Substitutions in a nanobody against a viral large polyvalent protein-associated domain

The target, from a viral large polyvalent protein-associated domain-containing protein: MTYIQEVIATRPADHEFKYMLLSRMKSDCEFFLGYGNRSESRLWAGSVDEQIESMKALFESFETKPEWITMQMIEKYETDMKAE

The starting nanobody: QVQLQESGGGLVQPGGSLRLSCAASGFTFSDYFMSWVRQAPGEGREWVSSIDEAYDETYYADSVKGRFTIARDNVKNTLYLLMDSLKSDDTAVYYCARHNKGPSAGVSWGQGTQVTVSS

Here is the predicted structure of the unmutated complex.
Amino acid sequence: MTYIQEVIATRPADHEFKYMLLSRMKSDCEFFLGYGNRSESRLWAGSVDEQIESMKALFESFETKPEWITMQMIEKYETDMKAE
Amino acid sequence: QVQLQESGGGLVQPGGSLRLSCAASGFTFSDYFMSWVRQAPGEGREWVSSIDEAYDETYYADSVKGRFTIARDNVKNTLYLLMDSLKSDDTAVYYCARHNKGPSAGVSWGQGTQVTVSS
Repeated sequence: MTYIQEVIATRPADHEFKYMLLSRMKSDCEFFLGYGNRSESRLWAGSVDEQIESMKALFESFETKPEWITMQMIEKYETDMKAE
Repeated sequence: QVQLQESGGGLVQPGGSLRLSCAASGFTFSDYFMSWVRQAPGEGREWVSSIDEAYDETYYADSVKGRFTIARDNVKNTLYLLMDSLKSDDTAVYYCARHNKGPSAGVSWGQGTQVTVSS
């Protein structure tokens, strides 16, 4: 079981952590695409593939989605971060 | 071997203060996102606070904002939680947590330190 699956499977007390974690992971993507010069070193999940997969799973786990992110934004991060 | 050792817990009266420490060894401390998580008797684990690898960002649960401060010393490989204005609801075992990286990502936990807020 991955850590994201553990986070998703645990309970109401984890909602604030999930919210914070998704925000941090969004910031990681922006760093990667900006001043981070496409380095995976700051990505919370350790790689582009793991980052995107984790962000999608985490996003889907919210009953009420955070207002500052959409699945479309995550998909755009995926496209931009996997581009050569 | 990853080791996390919490200390600094104790019995304190409401309104009091405590400083928790987590001594880390067996890994490059400055490379890791770190958290404090607490567990009250009969409850699940509750995230308290997190800090980025290089002191860039700190994060707090709403229940502790303005009262708790997370800090790290990457020279001493130590994570801190400064707790002020303590309330009975803060009574719990407090764990230091390292968020592992990579495909089998998980959490490395310390053994915890007891904080009891009681008159």

The site on the target combines a nonpolar patch (Tyr3, Phe17 and Met20 on helices, Trp44 in a loop) with charged residues such as Glu16, Arg24, Arg42 and Glu50. All structures and binding outcomes here are computed, not measured. Numbering is sequential along each chain and follows no antibody scheme. Each mutant is made from the best design so far, the incumbent, and its substitutions are kept only if it takes over that role.

1. Phe33 in the binder's CDR1 rests on the target's Met20, Arg24 and Trp44, while Pro103 in CDR3 grazes target Thr2 and Glu50. Is it true that F33W with P103L would leave binding unaffected? No, binding is predicted to drop. The mutant has no reliable pose from which to read contacts. Tryptophan may be too large for the space at 33, though the leucine could also be responsible.

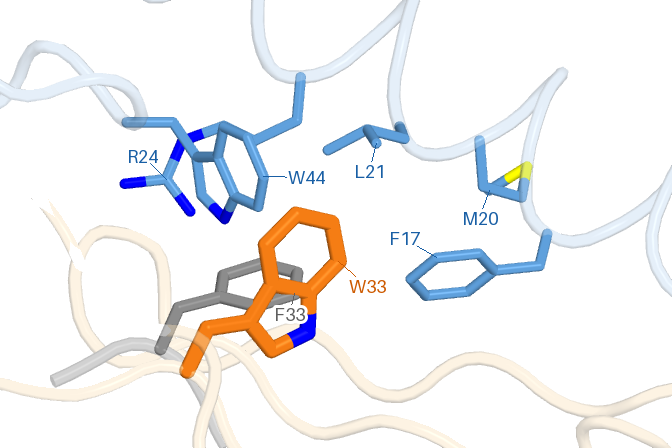
F33W is shown near target Met20, Arg24 and Trp44, with the old side chain gray, the new one orange and target residues blue. These views use one predicted model apiece and draw its polar contacts as dashes; some don't hold up in repeat predictions, and the text doesn't count them.

2. In CDR3, His99 hydrogen-bonds to target Tyr3 and lies against target Phe17 and Trp44, and the binder's Val107 also leans on that tyrosine. Will the target be bound less tightly after H99I and V107F? Yes, less tightly, by prediction. No dependable pose emerges. Losing the histidine's polar ring and crowding Tyr3 with a phenylalanine are both plausible causes.

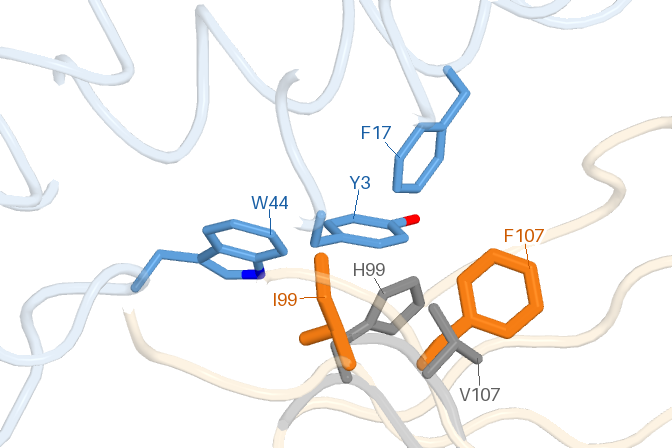
The H99I, V107F mutant is laid onto the incumbent's pose beside target Tyr3, Phe17 and Trp44.

3. H99G removes the side chain that meets target Tyr3, Phe17 and Trp44, and P103S replaces the proline near target Thr2 and Glu50. Would this mutant bind more weakly than the incumbent, or more strongly? More weakly, the prediction suggests. Its placement is uncertain, but both substitutions add backbone freedom, so CDR3 may loosen as well as lose packing.

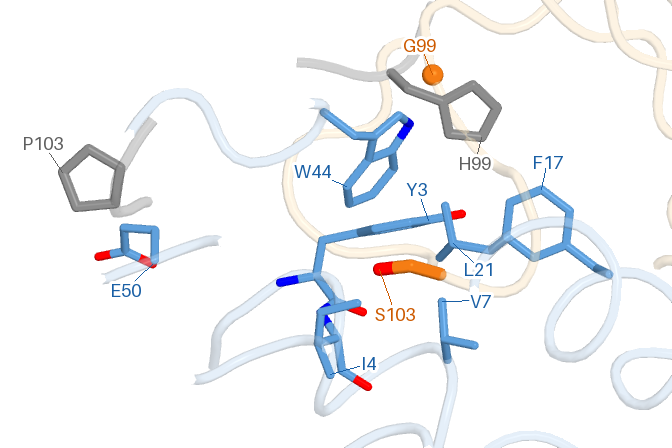
H99G and P103S are superposed on the incumbent's pose, with target Tyr3, Phe17, Trp44 and Glu50.

4. Glu53 in CDR2 forms a salt bridge with target Arg24, and Gly106 in CDR3 brushes target Tyr3. How does the E53Y, G106F mutant stack up against the incumbent? Behind it in modelled binding. The new contacts cannot be assigned. Tyrosine lacks the charge for the salt bridge, and a ring at 106 may not fit, so either could explain the loss.

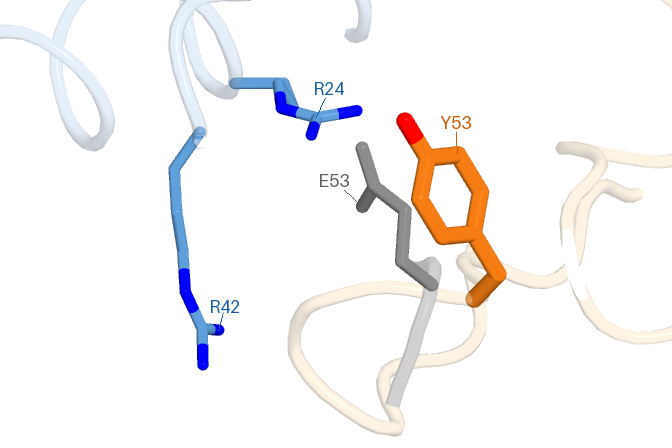
E53Y is drawn with target Arg24 and Arg42.

5. Ala54 in CDR2 has no lasting contact with the target, and Pro103 only skims target Thr2 and Glu50. What is the expected outcome of A54F with P103K? Probably improved binding, and this mutant becomes the incumbent. Phe54 settles against target Arg42, whose salt bridge with binder Asp52 is lost, while Lys103 just reaches Glu50. An aromatic ring suits arginine's flat, charged end and may supply the gain, but the two substitutions are not tested apart here.

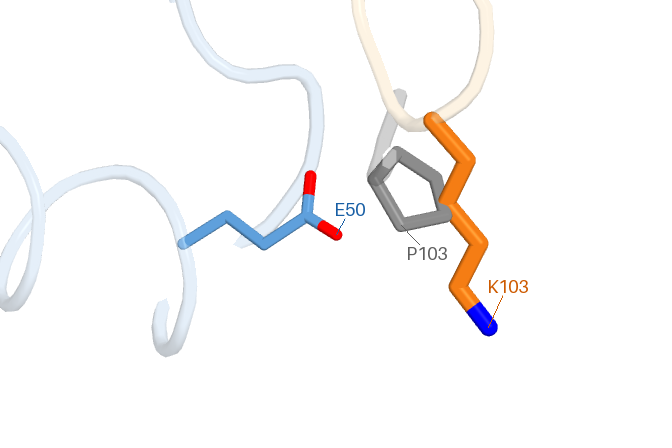
P103K is shown beside target Glu50.

6. The binder's Phe33 now sits on target Met20 and Trp44, and its Asp52 lightly touches target Arg24. Is it true that F33Y with D52N would make no difference? No, predicted binding falls steeply. No trustworthy pose is found. Although both changes look conservative, one may push a hydroxyl into a nonpolar patch, and the other removes a negative charge near an arginine.

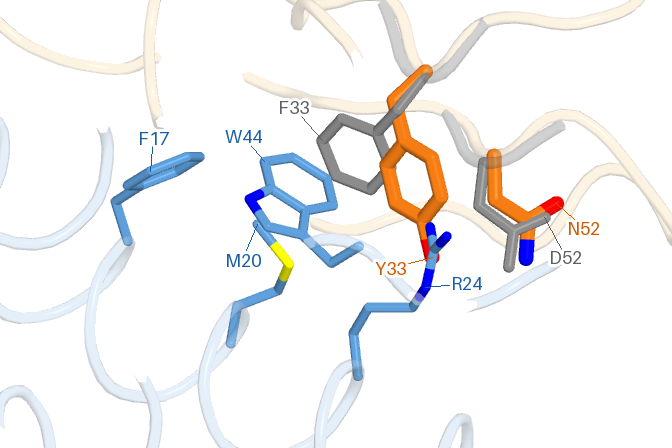
F33Y and D52N are laid onto the incumbent's pose among target Phe17, Met20, Arg24 and Trp44.

7. Ser104 in CDR3 makes no consistent contact. Will the target be bound less tightly after S104Y? No, about equally tightly in the prediction, so the incumbent stays. Tyr104 lies against target Met1 and Thr2, and binder Lys103 gains a backbone-to-backbone hydrogen bond with target Tyr3 and a salt bridge with target Glu50. Why these added contacts bring no clear benefit is not apparent.

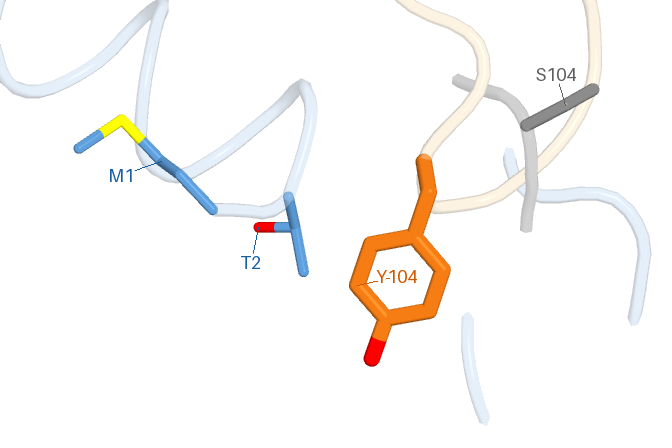
S104Y is drawn with target Met1 and Thr2.

8. S104Y again replaces the unengaged serine, now alongside A105G, at an alanine that grazes target Tyr3. Would this mutant bind more weakly than the incumbent, or more strongly? More strongly, as modelled, and both substitutions are kept. Tyr104 covers target Met1 and Thr2, and Gly105 still grazes Tyr3. Binder Lys101 now meets target Trp44, and the backbones of binder Gly102 and Lys103 hydrogen-bond to those of Trp44 and Tyr3, respectively. Since S104Y alone is neutral, glycine makes the difference in this setting, perhaps by letting the loop bend closer to the target.

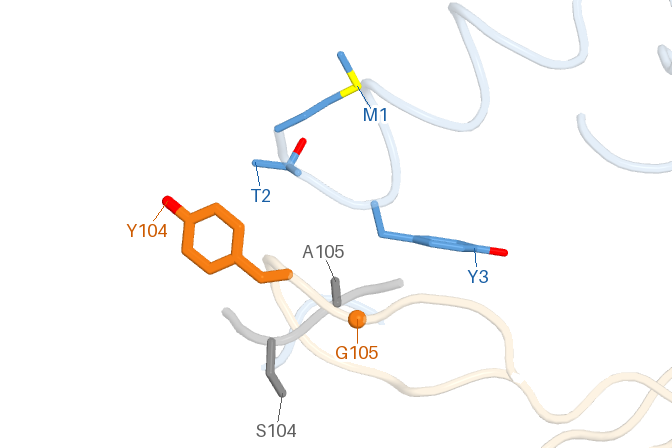
S104Y and A105G appear beside target Met1, Thr2 and Tyr3.

9. In CDR2, Ser50 has slight contact with target Met20, as Asp52 does with target Arg24. How does the S50A, D52K mutant compare with the incumbent? Far behind it in predicted binding. It cannot be placed with confidence. Lysine would bring a positive charge toward target Arg24 and Arg42, making repulsion a reasonable guess, although S50A may contribute.

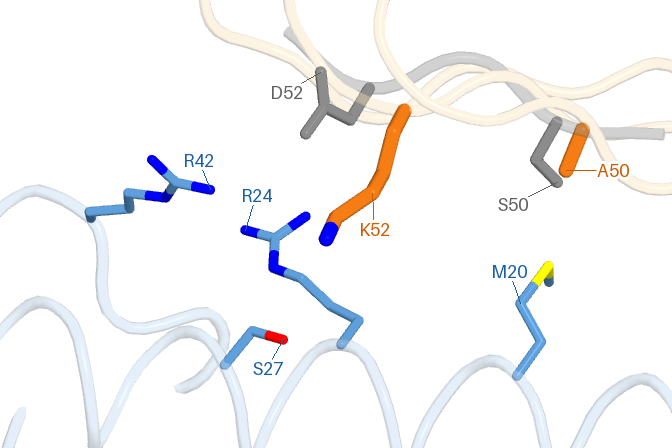
S50A and D52K are shown with target Met20, Arg24, Ser27 and Arg42.

10. The binder's Gly106 makes only glancing contact with target Tyr3. What is the expected outcome of G106S? Probably tighter binding, and the mutant takes over as incumbent. Ser106 touches Tyr3 just as lightly, so the contacts do not explain the gain. A small side chain might steady the loop without the bulk of the phenylalanine in mutant 4.

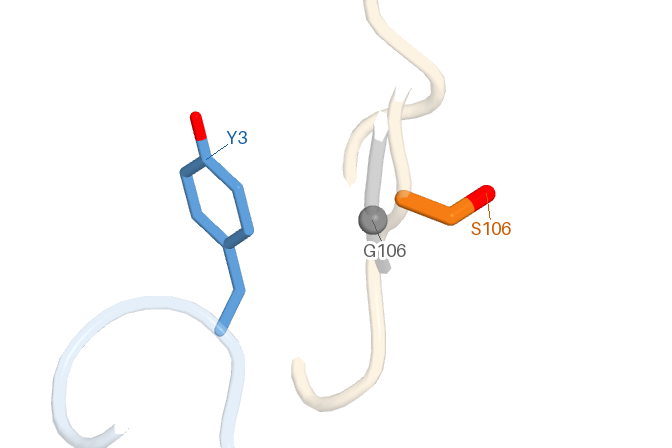
G106S is drawn next to target Tyr3.

11. Tyr55 in CDR2 brushes target Phe31 and Arg42. Binder Lys103 now lies along target Thr2 and Glu50, forms a salt bridge with the latter, and shares backbone hydrogen bonds with target Tyr3 and Ala45. Is it true that Y55F with K103S would leave binding unchanged? No, computed binding drops. Phe55 packs more closely on Phe31 and Arg42, and binder His99 regains its hydrogen bond to Tyr3. Ser103 keeps the Tyr3 bond and Glu50 packing but loses the salt bridge and the Ala45 bond, while binder Tyr104 leaves target Met1 and Thr2. The CDR3 losses seem to outweigh the gains.

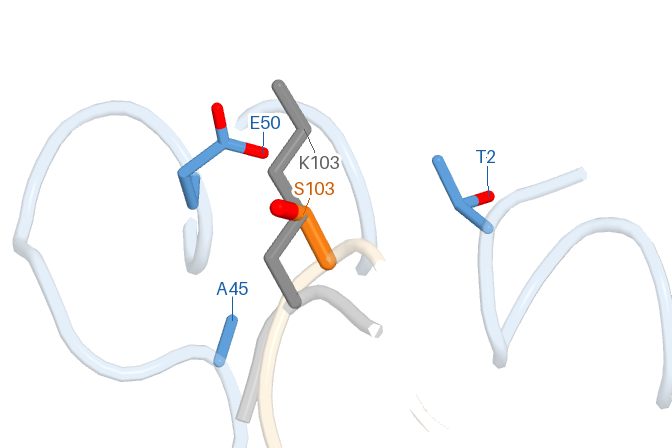
K103S is shown with target Thr2, Ala45 and Glu50.

12. Binder Tyr55 still just reaches target Phe31 and Arg42, and Asn100 in CDR3 has no stable contact. Will the target be bound less tightly after Y55D and N100E? No, more tightly according to the prediction, and both are carried forward. Neither new residue holds a contact with the target, so no direct interaction accounts for this. Added negative charge might attract the target's arginines from a distance.

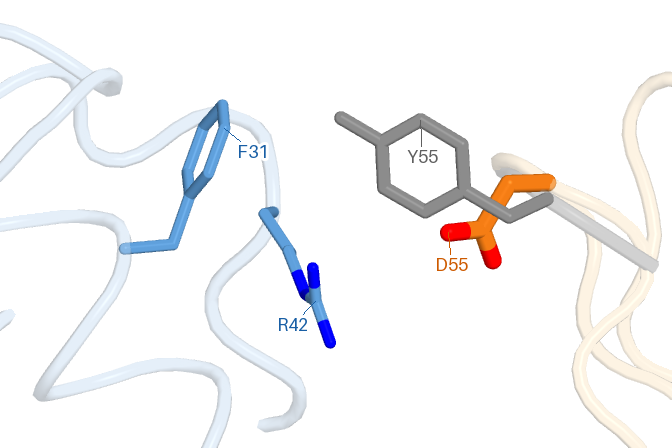
Y55D is drawn with target Phe31 and Arg42.

13. In CDR2, Asp52 skims target Arg24 and Tyr59 rests on target Met20. Would the D52L, Y59H mutant be a weaker binder than the incumbent, or a stronger one? Weaker, by prediction. Leu52 packs against Arg24, His59 stays on Met20, and binder Phe33 adds contact with target Phe17. The extra packing may fail to repay the loss of a charge near Arg24, or of the larger ring over Met20.

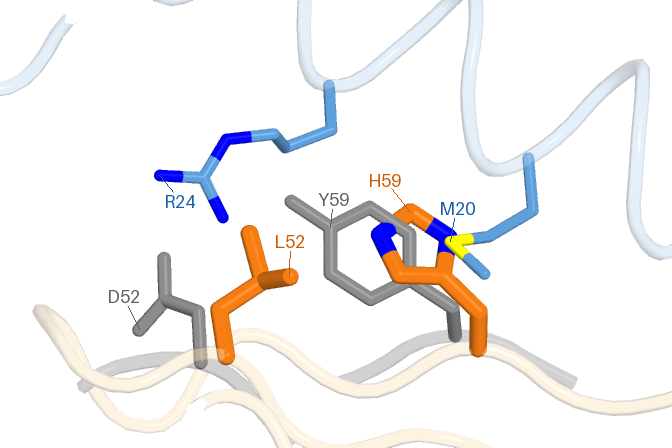
D52L and Y59H appear with target Met20 and Arg24.

14. Binder Glu53 pairs with target Arg24, and binder His99 sits against target Phe17 and Trp44. How does the E53S, H99Y mutant measure up to the incumbent? Far behind it in computed binding. Ser53 loses touch with the target, and binder Asp52 takes up a salt bridge with Arg24. Tyr99 keeps both aromatic neighbors and adds target Tyr3. The replacement bridge may be a poor substitute, or the larger ring may strain the fit.

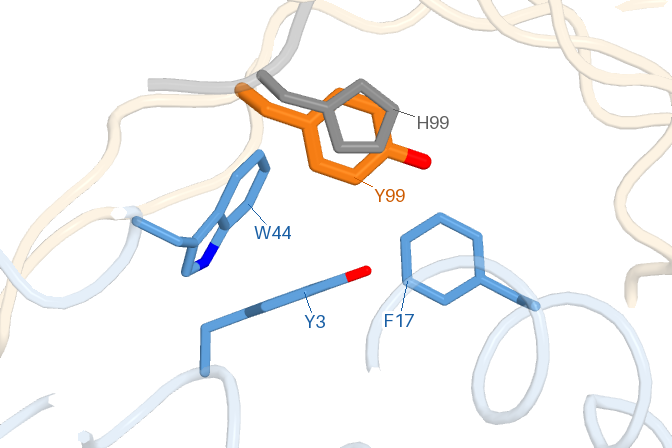
H99Y is shown among target Tyr3, Phe17 and Trp44.

15. K103P and G105A restore two starting residues, replacing the lysine that engages target Thr2, Tyr3, Ala45 and Glu50 and the glycine beside Tyr3. What is the expected outcome? Probably much weaker binding. Pro103 retains the backbone bond to Tyr3 and packing on Glu50, and Ala105 grazes Tyr3. Proline has neither a charge nor a backbone NH, which could explain the missing salt bridge and Ala45 bond, and alanine may undo the benefit seen in mutant 8.

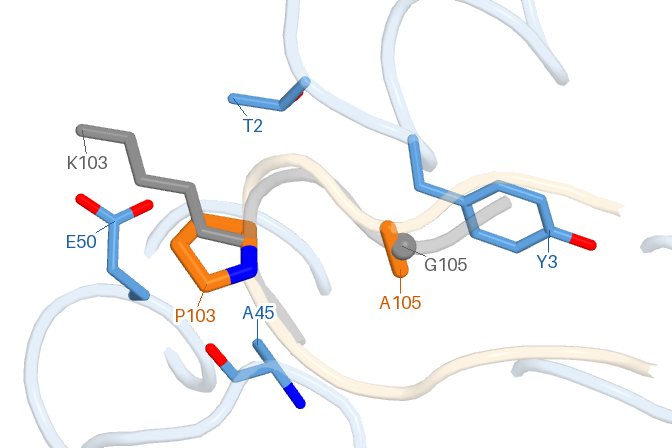
K103P and G105A are drawn with target Thr2, Tyr3, Ala45 and Glu50.

16. The ring of binder Phe33 lies on target Met20 and Trp44. Is it true that F33N would leave binding as it is? No, predicted binding falls sharply. No credible pose remains. This single substitution isolates position 33: a small polar amide presumably cannot cover the nonpolar surface as phenylalanine does. Tryptophan and tyrosine also appear in losing mutants, hinting that exact shape matters too.

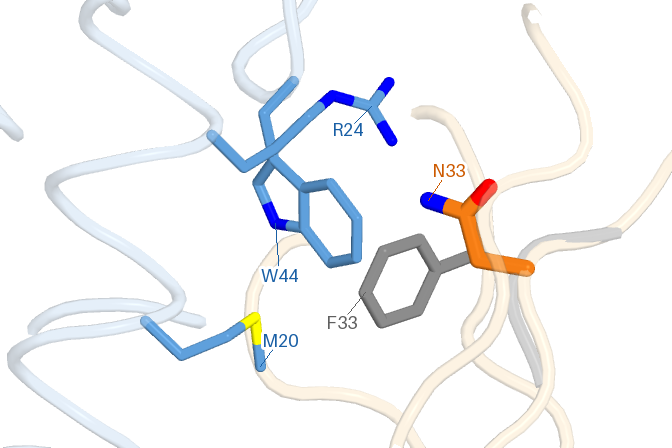
F33N is laid onto the incumbent's pose near target Met20, Arg24 and Trp44.

17. Binder Phe54 leans on target Arg42, and binder Val107 on target Tyr3. Where does the F54Y, V107P mutant stand against the incumbent? Far behind in modelled binding. The nanobody adopts a different pose, with Tyr54 on target Phe31 and Pro107 on target Phe17 and Met20. Proline may reshape the end of CDR3, though a role for the added hydroxyl cannot be excluded.

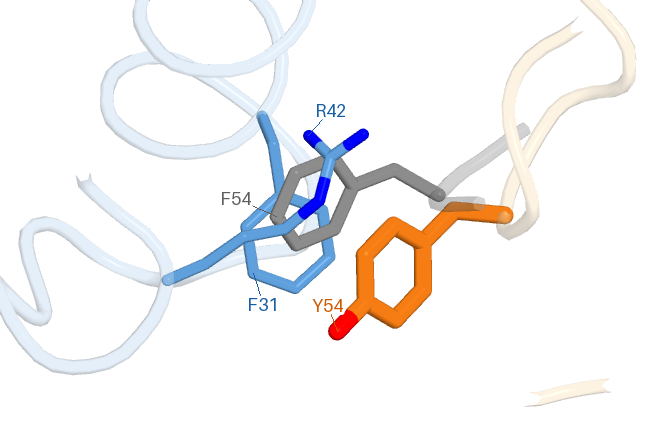
F54Y is shown with target Phe31 and Arg42, the incumbent laid onto the mutant's pose.

18. Binder Lys103 has its packing on target Thr2 and Glu50, its salt bridge, and its backbone bonds to target Tyr3 and Ala45. Would the K103L mutant bind more weakly than the incumbent, or more strongly? More weakly, as computed. Leucine preserves the packing and the Tyr3 bond, but the salt bridge and the Ala45 bond disappear. Serine and proline lose the same two interactions, suggesting that lysine's charged tip helps seat the loop.

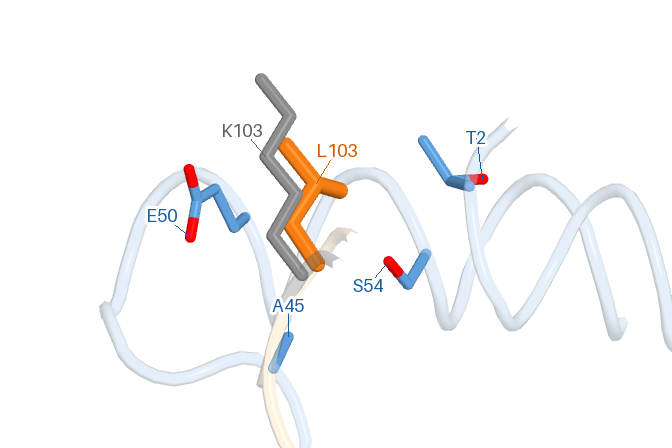
K103L is drawn with target Thr2, Ala45 and Glu50.

The best design overall is mutant 12, which carries A54F, Y55D, N100E, P103K, S104Y, A105G and G106S. It is predicted to bind far better than the starting nanobody, with a confidently modelled interface.

Its sequence: QVQLQESGGGLVQPGGSLRLSCAASGFTFSDYFMSWVRQAPGEGREWVSSIDEFDDETYYADSVKGRFTIARDNVKNTLYLLMDSLKSDDTAVYYCARHEKGKYGSVSWGQGTQVTVSS

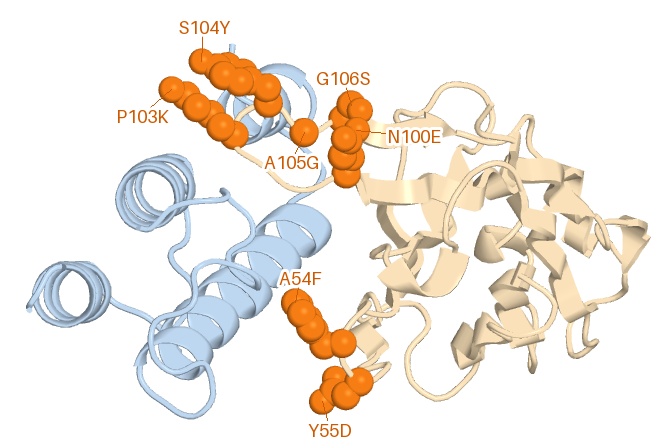
The whole final complex shows the target in pale blue and the binder in pale orange, with side chains that differ from the start as orange spheres.

Against this target, the predictions favor a binder that covers the nonpolar patch with well-fitted rings. Phe33 on target Met20 and Trp44 has the clearest support. Around it, His99 lies on target Phe17 and Trp44, framework Trp47 on target Glu16, Phe17 and Met20, and Tyr59 on target Met20, with the compact Val107 against target Tyr3. Facing the target's arginines, they favor an acidic CDR2, with Glu53 paired to Arg24 and the ring of Phe54 on Arg42. Acids at binder positions 55 and 100 are favored as a pair, despite making no steady contact.

In CDR3, the predictions favor lysine at 103 for target Glu50, glycine at 105 next to the tyrosine that covers target Met1 and Thr2, and serine at 106. This loop also uses its backbone to bond with target Tyr3, Trp44 and Ala45. They disfavor a small polar residue at binder position 33 and an uncharged one at 103. On the less certain evidence of paired substitutions, they also argue against removing or reversing the charges at 52 and 53, replacing His99, enlarging residue 33, adding bulk at 106 or 107, and placing proline at 107.